# Side-chain replacements in a minibinder for a Bet v I/Major latex protein domain

The target is a Bet v I/Major latex protein domain-containing protein from Pentapetalae.

Target sequence: MAKIEKMEVKTQIKSSSDKFFEILRSKTYLLPKICPEIINDIQTIQGDWGTIGSVRQWTYVAGNCEKIKERIEAIDEKTRSITFNFLEGDVLNYYKSYKASLEVTTMDEVSLAKWTLEYEKKDDHIPPPHKYLELLANFNKAVDSYLLKTKA

Starting binder sequence: MYYFLYNLFRAPRVRRAFRRYLRREGYDPDDIIVFSRFRDGIETVKVTARGADGRQRLVPAADIPESERRLR

Here is the predicted structure of the unmutated complex.
């Protein structure tokens, strides 16, 4: 019986929730510039940058250089959320399924960028994906810093 | 148990108290990361903050004085 597990990472952001979400929603081509220490390259494989069903390939650093291919599975403009379903890549050497979702929430004194990983391990000895949560936390800070500097 | 930490972003008084504690202990209150794992219906929470050495460090909830947790 398949067992889906979940982990989350949350960071404060000071930039606009709308602008932060927009980067991940439809402007991921900017990420190699925003976050060169983490993101080496992103290329479209199928469709464009911001439509449900479109596919991109990412080359990134998570200890070692890794690749993933993801499809945008869902976008919710009202909750500022987007879900990426992983189709291929190094992550799937260890997990039968792997999804990453972003939600950006505006609060009174801060905004919050939350990544949720939903995954099924290939076997019980595989560790939970802690290193990817740490990567996503650092990613959040880089995007936030970029947006604050550009005041866009 | 880390009930205080669960309310960190939802309750301004809790947030302000936690930021005061972090600043006192040498952490950067603007550089906090909250991790959650959901397993068997149970959520476990871990918080890290950037220390004076520039590295993310685990913030032990047991070290927060009870007086900092008093809310009105």
């Amino acid at each position: 019986m398949a067992k889906i597990e979940k982990m989350e990472v949350k960071t404060q952001i000071k930039s606009s929730s709308d602008k932060f979400f927009e980067i991940l929603r439809s402007k991921t081509y900017l990420l190699p510039k925003i976050c060169p220490e983490i993101i080496n390259d992103i290329q479209t494989i199928q469709g464009d940058w911001g439509t449900i069903g479109s596919v991109r390939q990412w080359t990134y650093v998570a200890g070692n250089c890794e690749k993933i291919k993801e499809r945008i599975e869902a976008i919710d403009e009202k909750t500022r959320s987007i879900t990426f379903n992983f189709l291929e890549g190094d992550v799937l050497n260890y997990y039968k399924s792997y999804k990453a979702s972003l939600e950006v929430t505006t609060m009174d004194e801060v905004s919050l960028a939350k990544w949720t990983l939903e995954y099924e391990k290939k076997d019980d000895h595989i560790p939970p994906p802690h290193k990817y949560l740490e990567l996503l936390a650092n990613f959040n800070k880089a995007v936030d810093s970029y947006l604050l500097k550009t005041k866009a | 148990m880390y009930y205080f930490l669960y309310n960190l972003f939802r309750a301004p008084r809790v947030r302000r108290a936690f930021r005061r504690y972090l600043r006192r202990e040498g952490y950067d209150p603007d550089d906090i990361i909250v991790f959650s794992r959901f397993r068997d219906g149970i959520e476990t929470v871990k918080v890290t903050a950037r220390g004076a050495d520039g590295r993310q460090r685990l913030v032990p909830a047991a070290d927060i004085p009870e007086s900092e947790r008093r809310l009105r």

Every structure and binding outcome described here comes from prediction rather than measurement.

## Variant 1

Phe9Trp/Arg15Glu/Ser36Met is predicted to be a large regression from the starting design, the first baseline. The binder cannot be placed reliably. Originally, its loop residue Phe9 rests against target Gln12, Met107 and Leu112, and its helical Arg15 pairs with target Glu109, which glutamate could repel.

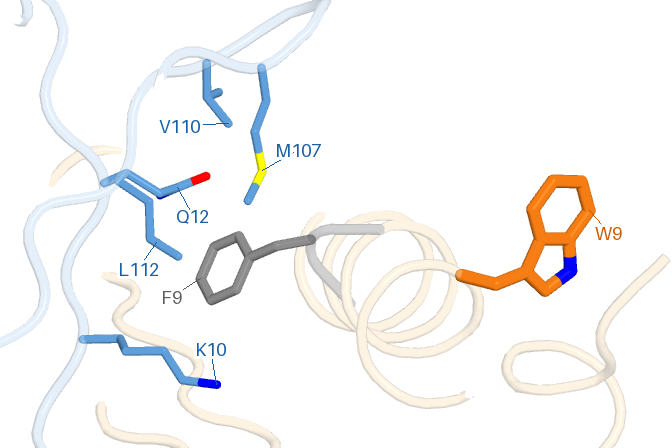
Phe9Trp overlaid on the earlier pose near target Gln12, Met107 and Leu112, with the old side chain gray, the new one orange and target residues blue. The close-ups each come from a single predicted structure, whose polar contacts are dashed; the discussion ignores those that don't recur across predictions.

## Variant 2

With Phe9Tyr/Asp30Trp, the binder is predicted to bind worse. Tyr9 loses steady contact, perhaps because a hydroxyl suits the largely nonpolar patch poorly. In another binder loop, Trp30 reaches target Val110 but gives up aspartate's salt bridge to target Lys14.

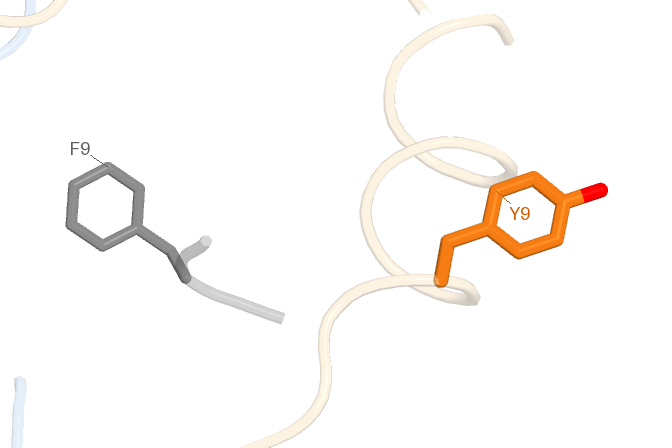
Phe9Tyr, with the old binder overlaid on the new pose and no target residue near enough to draw.

## Variant 3

On Ser36Asn/Phe38Leu, predicted binding falls sharply. Both positions lie in the binder's first strand and keep their backbone hydrogen bonds to target Glu8 and Lys6. Leucine, however, loses the ring's packing against those residues, a plausible cost.

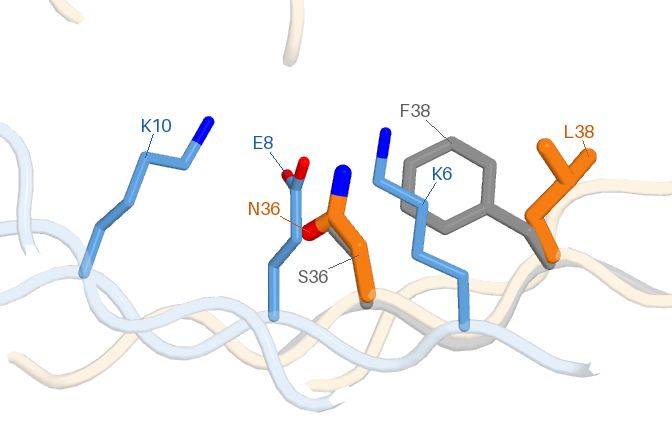
Ser36Asn/Phe38Leu beside target Lys6, Glu8 and Lys10.

## Variant 4

Phe38Tyr/Arg50Tyr probably brings a loss in predicted affinity. Tyr38 adds a hydrogen bond to target Glu8, and Tyr50, in the binder's second strand, turns a like-charge approach to target Lys141 into a hydrogen bond. These gains may be outweighed elsewhere, as binder Arg15 and Arg16 lose their respective bonds to target Gln12 and Glu109.

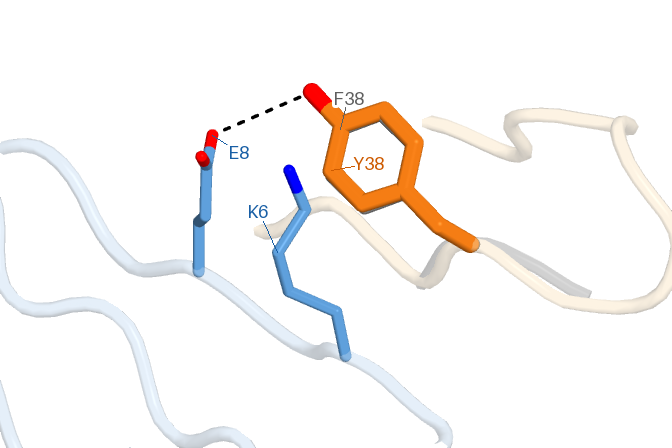
Phe38Tyr beside target Lys6 and Glu8.

## Variant 5

Under Val34Asn/Phe38Met/Asp40Asn, the modelled interaction is severely undermined, and no dependable pose emerges. In the baseline, binder Val34 lies against target Lys10, and loop residue Asp40 pairs with target Lys3. Asparagine favors strands less than valine does, which may contribute.

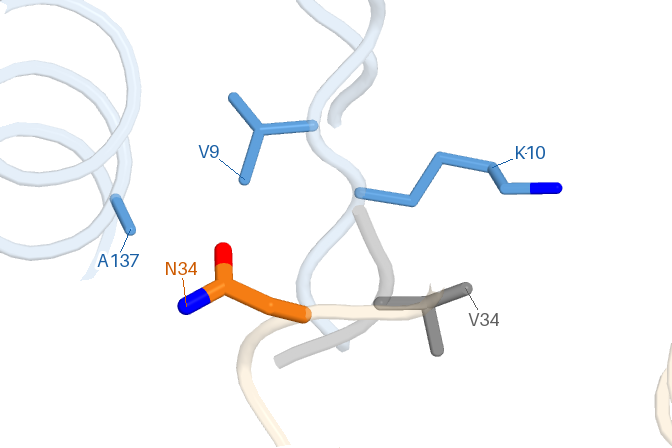
Val34Asn overlaid on the earlier pose near target Val9, Lys10 and Ala137.

## Variant 6

The binder is altered by Asp31Glu/Arg37Asn, and its predicted grip loosens. Glu31 preserves the loop's salt bridge to target Lys141. On the strand, Asn37 still meets target Met7 but forfeits arginine's contacts with target Glu5 and Pro128.

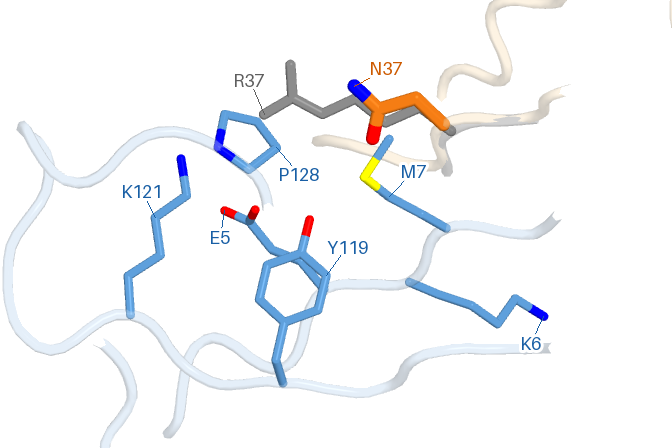
Arg37Asn among target Glu5, Met7, Lys121 and Pro128.

## Variant 7

Ile32Thr/Ser36His/Arg50Lys is a large predicted regression from the baseline. On the binder strand, Thr32 gains a hydrogen bond to target Gln12 and His36 keeps its backbone bond to target Glu8, while Lys50 sits clear of the target. These contacts do not explain the loss.

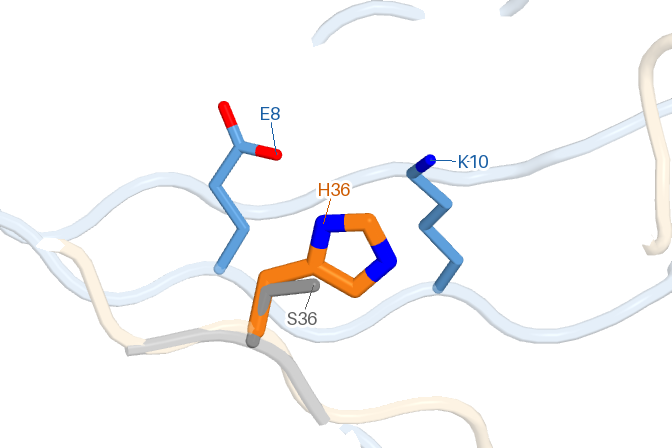
Ser36His beside target Glu8 and Lys10.

## Variant 8

With Pro12His/Phe38Tyr/Arg50Glu, the binder is expected to bind much worse. Helical His12 only grazes target Glu109, as proline does. Tyr38 again bonds to target Glu8, but Glu50 finds no partner. Binder Arg16, Pro29 and Asp30 lose their polar links to the target, suggesting a wider disturbance.

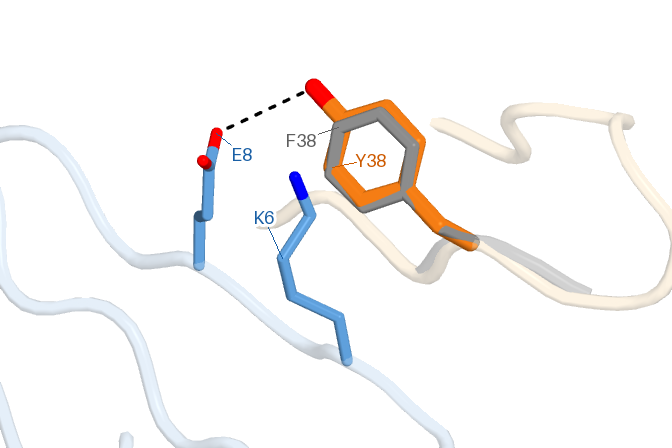
Phe38Tyr with target Lys6 and Glu8.

## Variant 9

On Asp30Tyr/Val34Asn, predicted binding drops steeply, leaving the pose uncertain. The binder gives up both the charge that pairs with target Lys14 and the valine that lies against target Lys10; either could matter.

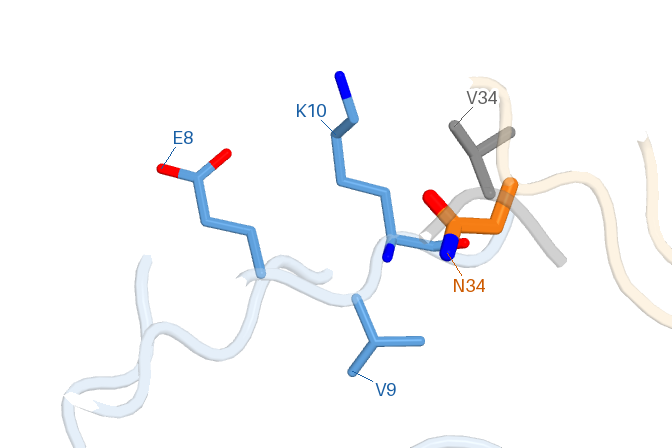
Val34Asn overlaid on the earlier pose near target Glu8, Val9 and Lys10.

## Variant 10

Pro29Asn/Val34Pro points to a large loss in predicted affinity, again without a reliable pose. In the baseline, the binder backbone at these positions bonds to target Gln12 and Lys10, respectively. Proline has no amide hydrogen and probably disrupts strand pairing at position 34.

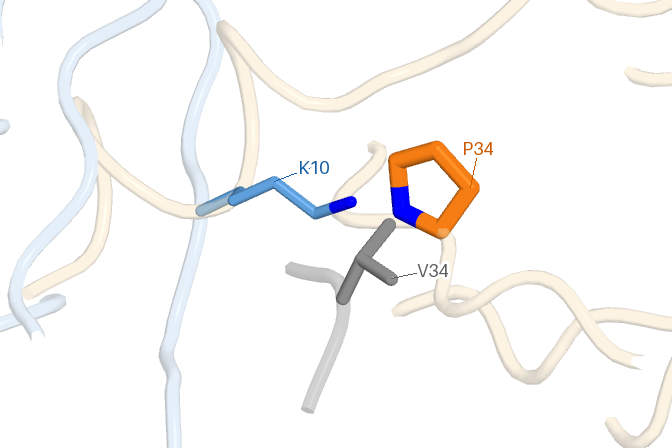
Val34Pro overlaid on the earlier pose beside target Lys10.

## Variant 11

Under Arg15Tyr/Arg37Glu, the modelled interaction is reinforced, and this variant becomes the baseline. Tyr15 keeps the hydrogen bond to target Gln12 and trades a salt bridge for ring contact with target Glu109. Binder Phe9, Arg10 and Pro12 gain contacts along the same target loop.

Glu37 retains target Met7, loses the bridge to target Glu5 and removes a positive charge near target Lys121. Asn37 also removes that charge, so this relief does not guarantee a gain, and neither replacement can take sole credit.

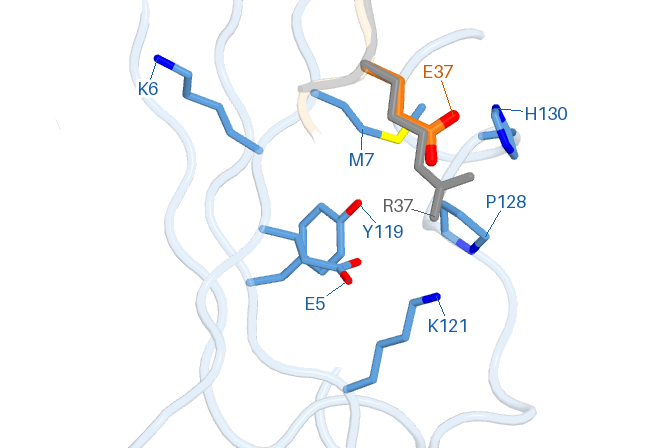
Arg37Glu among target Glu5, Met7, Lys121 and Pro128.

## Variant 12

The binder is altered by Arg10Trp/Tyr15Ser/Glu37Gln, and its predicted grip loosens greatly. Gln37 still meets target Met7, but the small Ser15 loses tyrosine's contacts. The pose shifts, with binder Trp10 taking over target Val110 and Leu112 from Phe9, apparently a poor exchange.

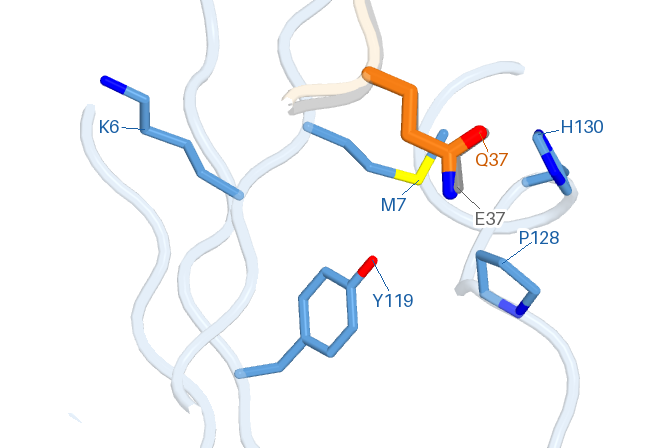
Glu37Gln near target Met7, Tyr119 and Pro128.

## Variant 13

Tyr15Phe/Ile32Ser/Ile33Val is a large predicted regression. Phe15 finds nonpolar partners but lacks the hydroxyl to bond with target Gln12, although Ser32 does bond there. The shorter Val33 keeps target Thr11 but no longer reaches Ala137 and Lys141 on the target helix, a likely cost.

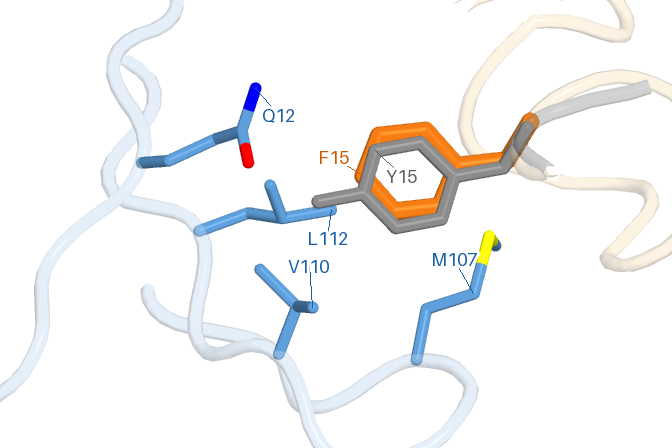
Tyr15Phe near target Gln12, Met107, Val110 and Leu112, with the old binder overlaid on the new pose.

## Variant 14

With Asp30Glu/Phe38Asn/Arg39Val, the binder is predicted to bind worse. Val39, on the strand, removes a positive charge near target Lys121 and touches target Glu5. That may not offset Glu30 losing the salt bridge to target Lys14 and Asn38 losing the ring's packing.

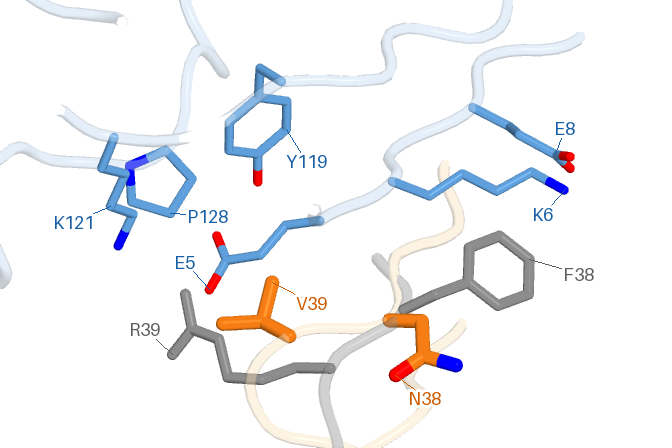
Phe38Asn/Arg39Val near target Glu5, Lys6, Glu8 and Lys121.

## Variant 15

On Phe35Tyr/Ile42Thr, predicted binding stays about level, and the baseline is retained. Tyr35, on the binder's first strand, covers target Val9, Leu133 and Glu134 as phenylalanine does. Position 42, in its second strand, stays off the interface.

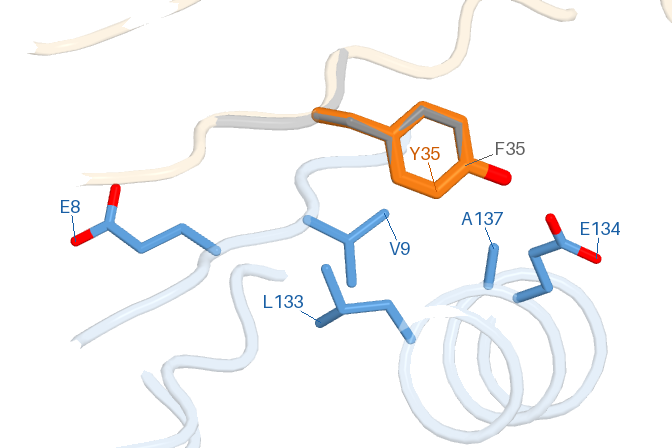
Phe35Tyr beside target Val9, Leu133 and Glu134.

## Variant 16

Ser36Gly/Asp40Glu/Gln56Met points to a large loss in predicted affinity. Glu40 forms a salt bridge to target Lys3, and Met56, in the binder's third strand, remains peripheral. Gly36 keeps its backbone bond, though its flexibility may unsettle the strand. Binder Asp30 also loses its bridge to target Lys14.

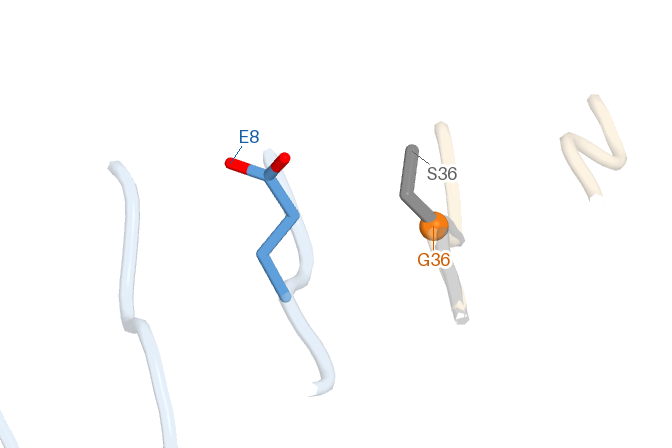
Ser36Gly beside target Glu8.

## Variant 17

Under Arg16Glu/Ile32Val/Ile33Thr, the modelled interaction is severely undermined. Val32 bonds to the backbone of target Gln12, but Glu16 abandons the salt bridge to the like-charged target Glu109. The smaller, polar Thr33 merely brushes the surface that isoleucine covers, probably adding to the loss.

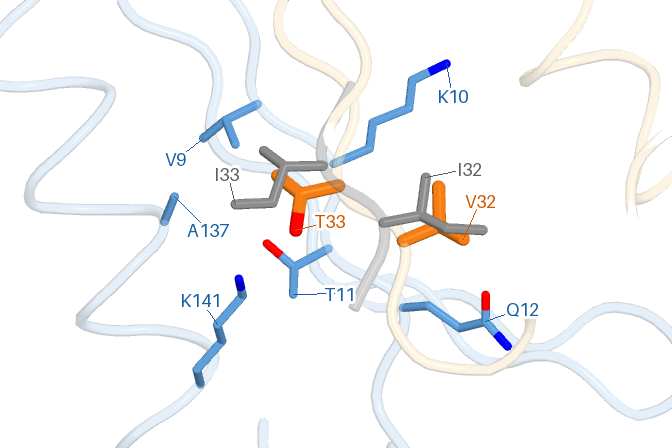
Ile33Thr/Ile32Val near target Thr11, Gln12, Ala137 and Lys141.

## Variant 18

The binder is altered by Leu5Phe/Phe35Tyr/Pro60Leu, and its predicted grip tightens, making this the baseline. Tyr35 keeps the same partners, while Phe5 in the binder's first helix and Leu60 in its third strand make no lasting target contact. The contacts leave the gain unexplained, though an effect on the binder's own fold is possible.

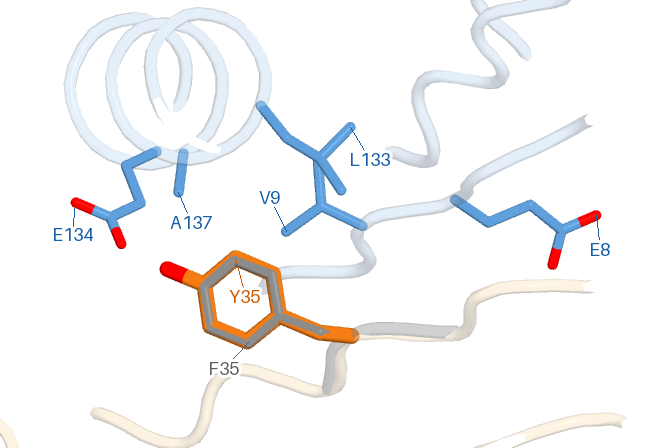
Phe35Tyr with target Val9, Leu133, Glu134 and Ala137.

## Variant 19

Arg16Met/Val34Gln is a predicted regression from the baseline. Met16 cannot form the salt bridge to target Glu109, and Gln34 keeps the backbone bond to target Lys10 without valine's packing. Binder Phe9, Arg10 and Pro12 also lose contacts with the target loop.

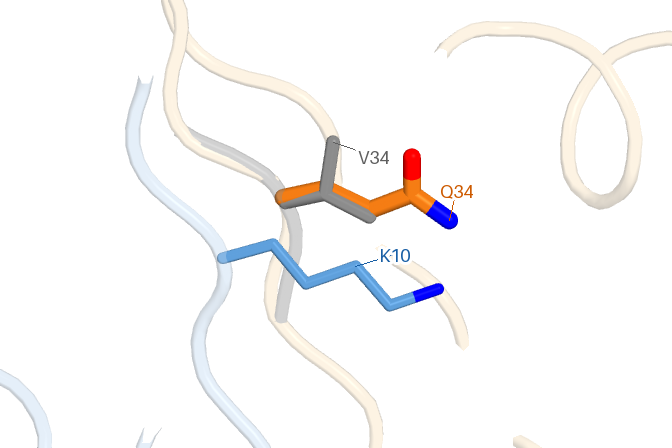
Val34Gln beside target Lys10.

## What the target asks of a binder

The best design is variant 18, which carries Leu5Phe/Arg15Tyr/Phe35Tyr/Arg37Glu/Pro60Leu. It has a confidently modelled interface and is predicted to bind far better than the starting design.

Final binder sequence: MYYFFYNLFRAPRVYRAFRRYLRREGYDPDDIIVYSEFRDGIETVKVTARGADGRQRLVLAADIPESERRLR

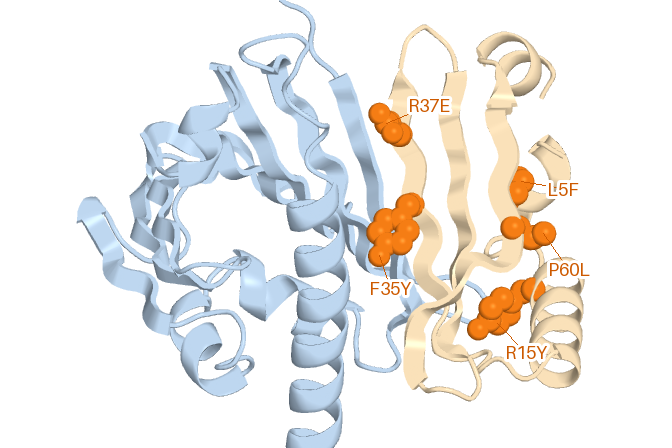
The final complex, with the target pale blue, the binder pale orange and the side chains that differ from the start as orange spheres.

Because the replacements come in groups, preferences at single positions are inferences. The predictions favor a binder strand whose backbone pairs with target Lys6, Glu8 and Lys10 through Phe38, Ser36 and Val34. Binder Ile33 and a phenylalanine or tyrosine at 35 supply the bulk to span the target's strand and helix, while glutamate is accommodated at 37.

At the target loop from Met107 to Val110, the predictions favor binder Phe9 for nonpolar contact, Tyr15 for a ring that can also bond to target Gln12, and Arg16 opposite target Glu109. Binder Asp30 and Asp31 complement target Lys14 and Lys141.

The predictions argue against shrinking binder Ile33, putting proline or polar residues at 34, replacing Ser36 or Phe38, and removing the charges at 16 and 30. An added hydrogen bond is no assurance of improvement, especially when established contacts are lost elsewhere.